A binder for this site on ribose 5-phosphate isomerase B, from Bacillota, has to match a chemically mixed surface. Its helices and loops present nonpolar, polar and charged groups side by side. Covering nonpolar groups is generally favorable, but a polar group that loses its water needs a new partner in return. All structures and binding effects described here are computed, and none is measured.

Target sequence: MKIALACDHAGFHLKEQLKQYLLDLGHKVEDVGTFSTESCHYPLFSAKAANLVKDGVAQLGIIICATGEGVAIAANKIKGVRAGVGYNNEVARLMREHNDANVITFGALSTTFEEAKERVNIFLNAEFQGGRHALRVQMSKDVEK

Starting minibinder, 70 residues: GARRDRQISDAIYLVARYISDYDLVKLDRAINELDRLVREADGNTDADLVDYARVVVRLARHRLRQLQAQ

Here is the predicted structure of the unmutated complex.
Amino acid sequence: MKIALACDHAGFHLKEQLKQYLLDLGHKVEDVGTFSTESCHYPLFSAKAANLVKDGVAQLGIIICATGEGVAIAANKIKGVRAGVGYNNEVARLMREHNDANVITFGALSTTFEEAKERVNIFLNAEFQGGRHALRVQMSKDVEK
Amino acid sequence: GARRDRQISDAIYLVARYISDYDLVKLDRAINELDRLVREADGNTDADLVDYARVVVRLARHRLRQLQAQ
């Protein structure tokens, strides 16, 4: 599938590791940056990745900053995006299965590559369960302007 | 100026890199170097970057302690 990738400068190394991992698995990647270690502003890159997901260019997104929180907040401002912070394996699964999340975020200061790799695999392979969860996802969409 | 801002940004990158790579010895050294750069920053350094770097030091030290306890 095609996956949008973004990070700020703190997330750059982990983003590059995950990019190579996704390519090795045969996924397509749309990497919107950042592309260096120079200081930058995470909302710009988060919004770029989120818009690729919103527009159907990418099916899912992965966005990284220092804590994962700021990029999740920024991505969730894009209508149609549901971003969750992937702070453990269970959450990485449940955000897909229960919440139909289409973006996962990581904090580079709290996540090793091995942890992120495992959570990415869980996120990519889990499926939205529908049923009672569909109502709540629709209610969340309805609070968007 | 720009040189100091780059030193701080590079140090932030190394902290994040060594967390990602699980290299606790280099992580400890990188955190201490970043902390030094922040303490020595002057009025020519980007204040927002310095404030961000202080947060990075705090969070990375907490993470290092967690990883050492595993």
């Amino acid at each position: 599938m095609k996956i949008a990738l973004a990070c700020d400068h703190a997330g750059f190394h982990l983003k590059e590791q995950l990019k190579q991992y996704l390519l090795d698995l045969g996924h397509k990647v749309e990497d919107v940056g950042t592309f260096s270690t120079e200081s930058c502003h995470y909302p710009l890159f988060s919004a770029k990745a989120a818009n690729l997901v919103k527009d159907g260019v990418a099916q899912l997104g992965i966005i990284i900053c220092a804590t994962g929180e700021g990029v999740a907040i920024a991505a969730n401002k894009i209508k149609g995006v549901r971003a969750g912070v992937g702070y453990n394996n269970e959450v990485a699964r449940l955000m897909r299965e229960h919440n139909d999340a289409n973006v996962i975020t990581f904090g580079a200061l709290s996540t090793t590559f091995e942890e992120a790799k495992e959570r990415v695999n869980i996120f990519l392979n889990a499926e939205f369960q529908g049923g009672r969860h569909a109502l709540r996802v629709q209610m969340s969409k309805d609070v968007e302007k | 100026g720009a040189r100091r801002d780059r030193q701080i940004s590079d140090a932030i990158y190394l902290v994040a890199r060594y967390i990602s790579d699980y290299d606790l010895v280099k992580l400890d050294r990188a955190i201490n170097e970043l902390d030094r750069l922040v303490r020595e920053a002057d009025g020519n350094t980007d204040a927002d970057l310095v404030d961000y770097a202080r947060v990075v030091v705090r969070l990375a030290r907490h993470r290092l302690r967690q990883l050492q306890a595993q």

The binder begins with two helices against the target. From helix 1, Tyr13 and Arg17 lie against target His13, with Tyr13 also reaching target Thr37, while Ile19 rests on target Leu109 and Ser20 and Asp21 supply hydrogen bonds. From helix 3, Tyr52 meets target Ala66, Val56 and Leu59 meet target Leu109, and Arg63 engages target Ser110 and Glu115. Every swap is made in the binder, and each variant is compared with the template, the best design so far.

With asparagine in place of Ser20 and phenylalanine in place of Tyr52, the first variant is expected to be a stronger binder. Serine hydrogen-bonds to target Gln17. Asparagine instead bonds to the backbone of target Ala108 and Thr111 and nestles against His13 and Leu14, keeping a main-chain hydrogen bond with target Phe113. Its amide can both donate and accept, which probably suits this loop. Position 52 loses a hydroxyl but still touches target Ala66. This comparison cannot divide the credit, and both swaps enter the template.

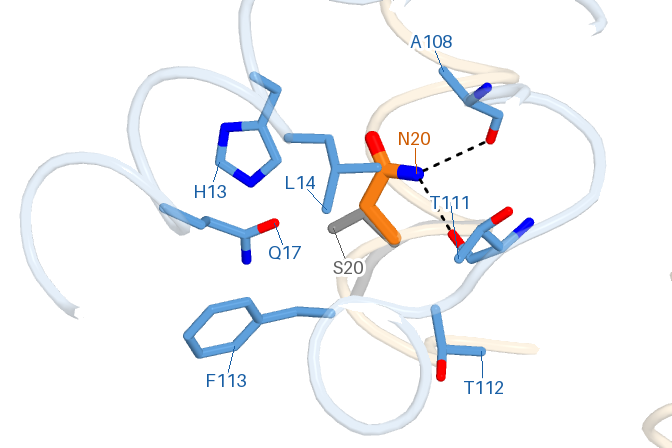
Asparagine (orange) in place of binder Ser20 (gray), with target residues in blue, including Gln17, Ala108, Thr111 and Phe113. Each close-up shows one of several predicted models, with close polar atoms joined by dashes; the discussion ignores those that don't recur across predictions.

Glutamate in place of Asp21 is expected to give a weaker binder. Aspartate hydrogen-bonds to both His13 and Gln17 of the target, whereas glutamate bonds to and leans on His13 alone. The charge is the same, so the extra methylene may put the carboxylate out of position for bridging the pair.

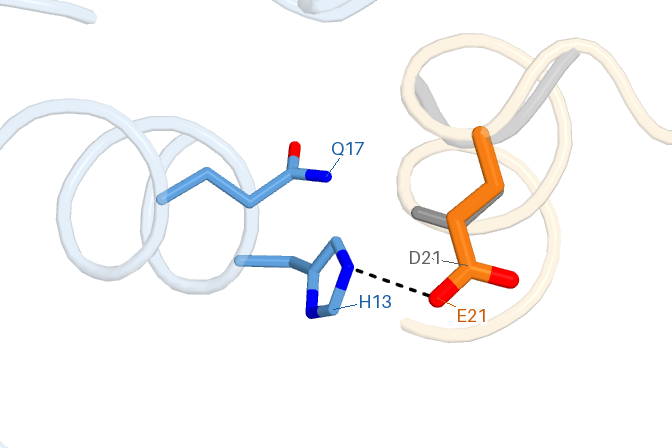
Glutamate in place of binder Asp21, beside target His13 and Gln17.

A variant with glutamate in place of Arg17 and methionine in place of Asn20 is expected to be a much weaker binder. In the template, the arginine rests on target His13 and the asparagine bonds to the target loop. The variant has no reliably predicted bound arrangement, so its contacts cannot be read. The charge reversal, the lost amide or both could be responsible.

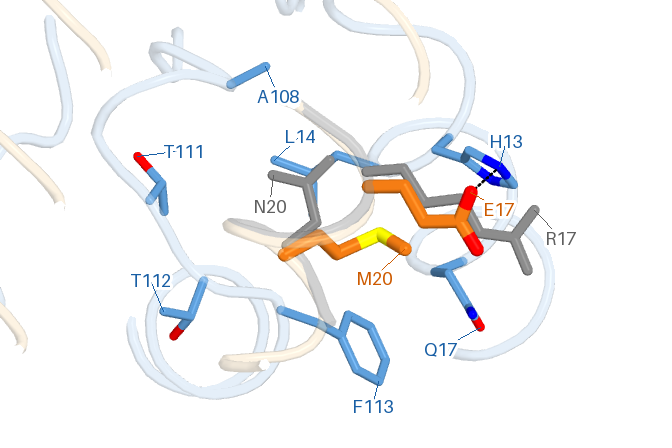
Glutamate in place of binder Arg17 and methionine in place of Asn20, with target residues including His13, Ala108 and Thr111.

Serine in place of Asp21 is expected to make a far weaker binder. The hydrogen bonds to target His13 and Gln17 disappear, and serine finds no lasting contact. Although polar, it is probably too short to span these partners, and it lacks the charge.

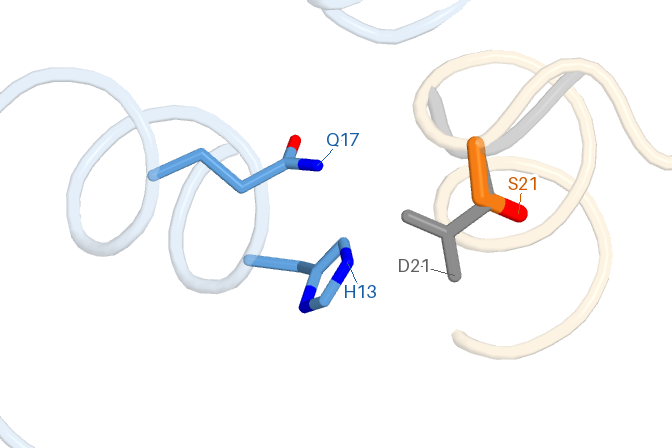
Serine in place of binder Asp21, with target His13 and Gln17.

Combining valine in place of Ile19 with glutamine in place of Asn20 yields what is expected to be a weaker binder. Valine keeps the contact with target Leu109 and adds Ser110 and Thr111, and binder Ala16 now touches target Ala108. Glutamine bonds to the backbone of target Ala10, Leu14 and Ala108, but no longer to Thr111. New contacts need not mean a better fit: the longer amide may sit less comfortably, though neither swap is tested alone.

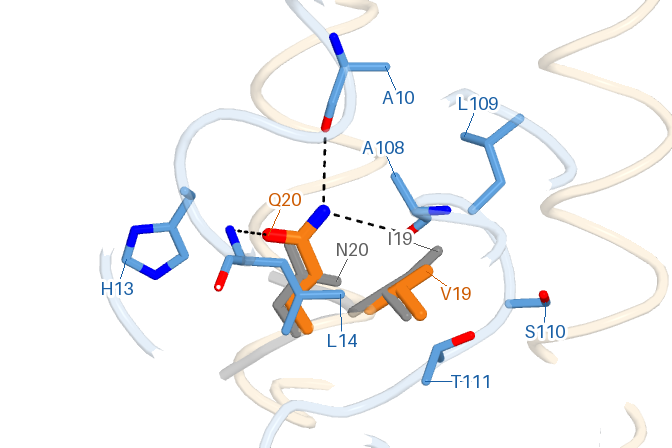
Valine in place of binder Ile19 and glutamine in place of Asn20, with target residues including Ala10, Leu14, Ala108 and Leu109.

With only methionine in place of Asn20, the design is expected to be a much weaker binder. It cannot be placed on the target with confidence. Methionine's side chain cannot donate hydrogen bonds to the backbone of target Ala108 and Thr111, a likely reason. This swap is thus damaging without the earlier change at binder Arg17, whose own effect remains unknown.

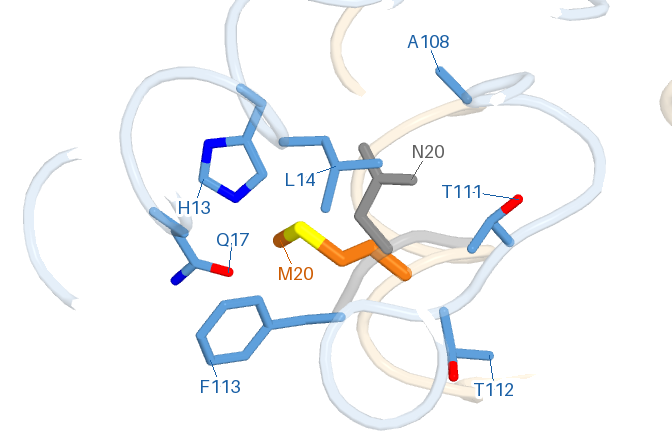
Methionine in place of binder Asn20, with target residues including Leu14, Ala108 and Thr111.

Asparagine in place of Tyr22 is expected to produce a stronger binder. This residue lies in the binder loop after helix 1 and touches target Thr112 both before and after, so the contacts do not explain the gain. A small polar residue may simply suit the turn better than an aromatic ring. The swap joins the template.

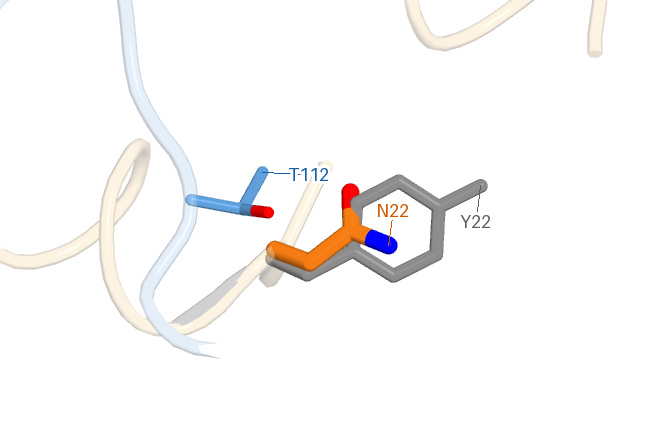
Asparagine in place of binder Tyr22, next to target Thr112.

Tyrosine in place of Asn20, together with methionine in place of Asp21, is expected to leave a far weaker binder. No dependable complex emerges. The swaps remove the groups that bond to target Ala108, Thr111, His13 and Gln17, and their added bulk may crowd the site. Their separate shares are unclear.

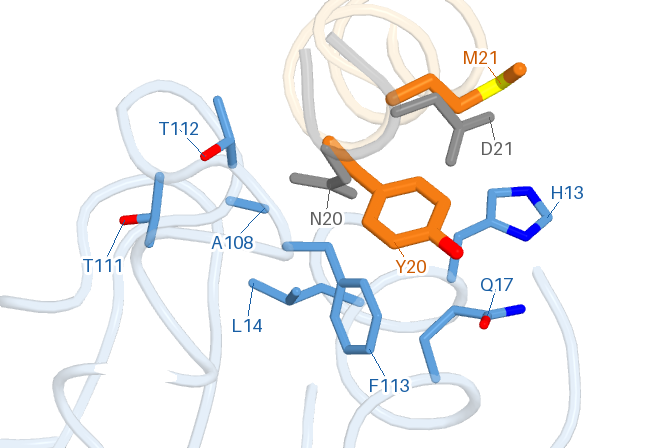
Tyrosine in place of binder Asn20 and methionine in place of Asp21, with target residues including His13, Gln17 and Ala108.

The variant carrying tyrosine in place of Asp21 is expected to be a much weaker binder. Its position on the target is uncertain. A large ring with one hydroxyl presumably cannot reproduce the compact carboxylate's link between target His13 and Gln17.

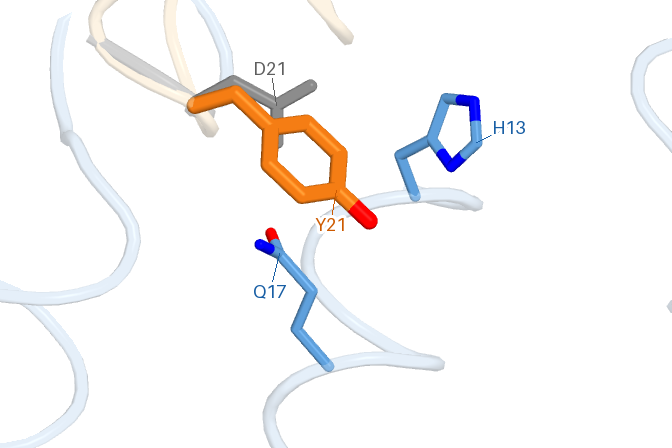
Tyrosine in place of binder Asp21, shown with target His13 and Gln17.

On helix 3, isoleucine in place of Arg63 is expected to give a far weaker binder. Arginine lies along target Ser110, hydrogen-bonds to its backbone and forms a salt bridge with target Glu115. The variant has no trustworthy docked structure, but a short hydrocarbon side chain can supply neither polar interaction, which plausibly accounts for the loss.

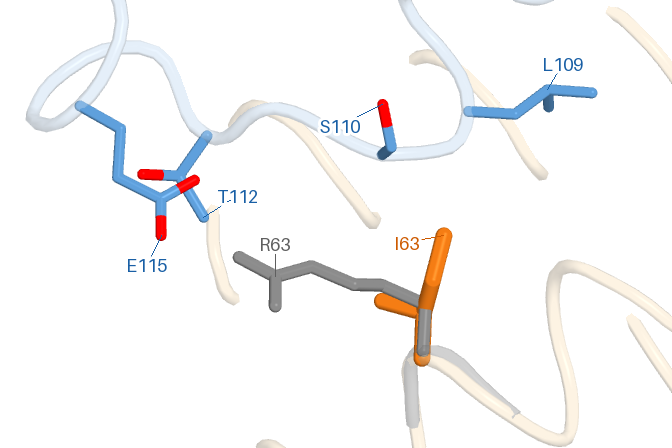
Isoleucine in place of binder Arg63, laid onto the template's pose, with target Leu109, Ser110, Thr112 and Glu115.

A much weaker binder is expected from leucine in place of Phe52. The phenyl ring rests against target Ala66, while leucine loses that contact and only grazes target His9. Both side chains are nonpolar, so the ring's reach and flat shape seem to matter.

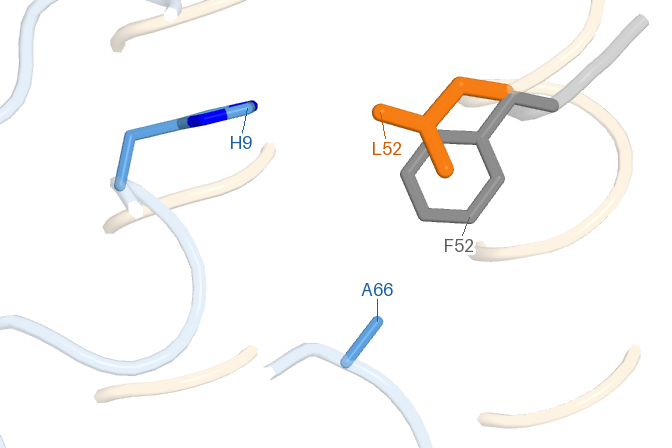
Leucine in place of binder Phe52, with target His9 and Ala66.

With glycine in place of Asp21, the variant is expected to be a far weaker binder. The prediction settles on no clear binding geometry. Glycine has no side chain to offer target His13 and Gln17, and its flexibility may also loosen the end of the binder's first helix.

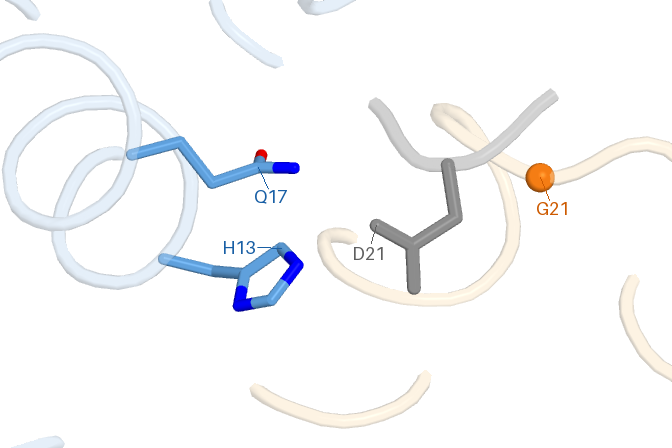
Glycine in place of binder Asp21, shown with target His13 and Gln17.

Serine in place of Asn20, a return to the starting residue, is expected to make a much weaker binder. The bond to target Gln17 returns and the main-chain bond to Phe113 stays, but the bonds to target Ala108 and Thr111 and the contact with Leu14 are lost. This isolates the value of asparagine in the present template and suggests that it contributes to the first variant's gain.

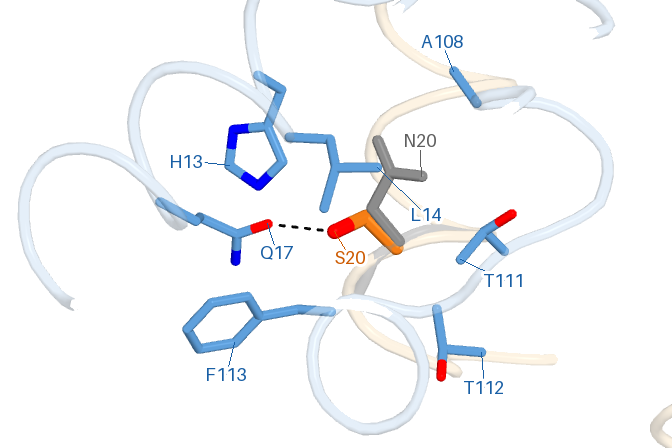
Serine in place of binder Asn20, with target residues including Gln17, Ala108, Thr111 and Phe113.

Pairing serine in place of Asn20 with serine in place of Asn44 is expected to give a weaker binder. Position 20 again trades its bonds to target Ala108 and Thr111 for one to Gln17. Position 44, in a binder loop, has no persistent target contact in either form. The drop is milder than with Ser20 alone, for reasons the contacts do not reveal.

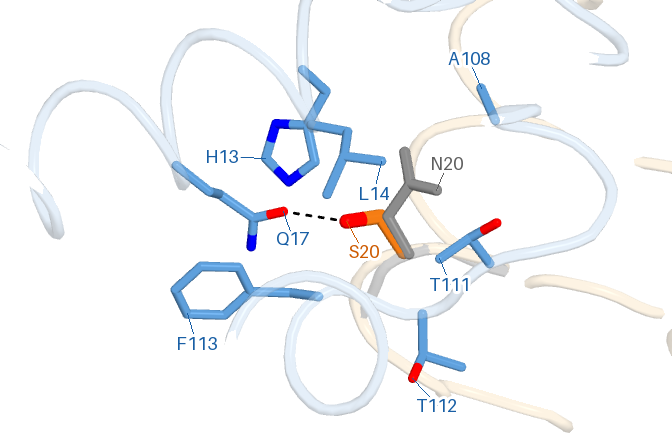
Serine in place of binder Asn20 in the paired variant, with target residues including Gln17, Ala108 and Thr111.

The variant with aspartate in place of Ile19 and lysine in place of Arg63 is expected to be a far weaker binder. Its placement is too uncertain to assign contacts. Aspartate puts a charge where isoleucine covers nonpolar target Leu109. Lysine stays positive but lacks the broad guanidinium group of the arginine that engages target Ser110 and Glu115. Either change could be costly.

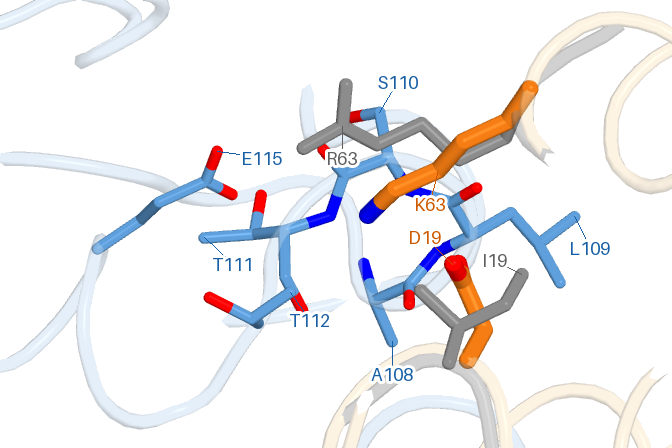
Aspartate in place of binder Ile19 and lysine in place of Arg63, laid onto the template's pose, with target residues including Leu109, Ser110 and Glu115.

Valine in place of Asn20 and proline in place of Arg63 are together expected to produce a much weaker binder. No convincing bound structure is found. Valine's side chain cannot bond to the target loop, and proline gives up the salt bridge to target Glu115 and may distort binder helix 3. The two effects cannot be separated.

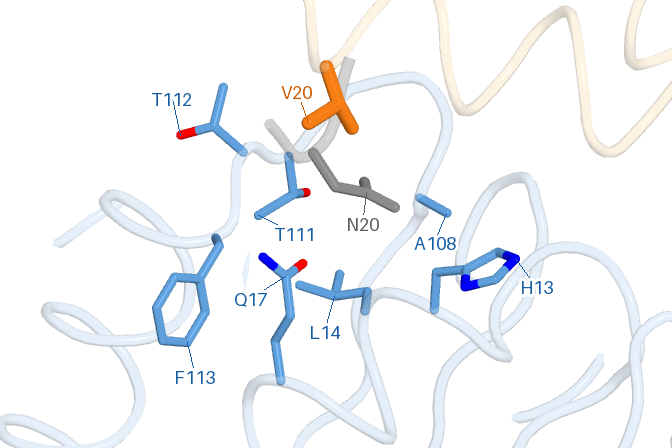
Valine in place of binder Asn20, with target residues including Leu14, Ala108 and Thr111.

The best design overall carries asparagine in place of Ser20, asparagine in place of Tyr22 and phenylalanine in place of Tyr52. It is expected to be a much stronger binder than the starting design, and its interface is predicted with confidence.

Final sequence: GARRDRQISDAIYLVARYINDNDLVKLDRAINELDRLVREADGNTDADLVDFARVVVRLARHRLRQLQAQ

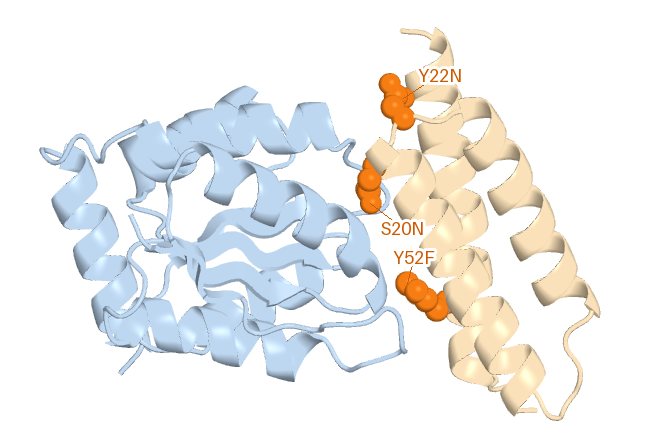
The whole final complex, with the target pale blue, the binder pale orange and the side chains that differ from the start as orange spheres.

The predictions favor a binder with short, closely matched polar side chains at the end of helix 1. Position 20 does best with asparagine, bonded to the backbone of target Ala108 and Thr111. Position 21 does best with aspartate, bridging target His13 and Gln17, and every replacement tried there fares worse. At position 22, asparagine is preferred to tyrosine. On helix 3, the predictions favor an aromatic ring at position 52 against target Ala66, and arginine at position 63 for target Ser110 and Glu115. Binder Ile19 and Val56 cover target Leu109, and binder Tyr13 and Arg17 rest on target His13, although none of these is tested alone. The changes to avoid are altering the length or polarity of binder residues 20 and 21, trading the ring at 52 for a smaller aliphatic group, and giving up the arginine at 63.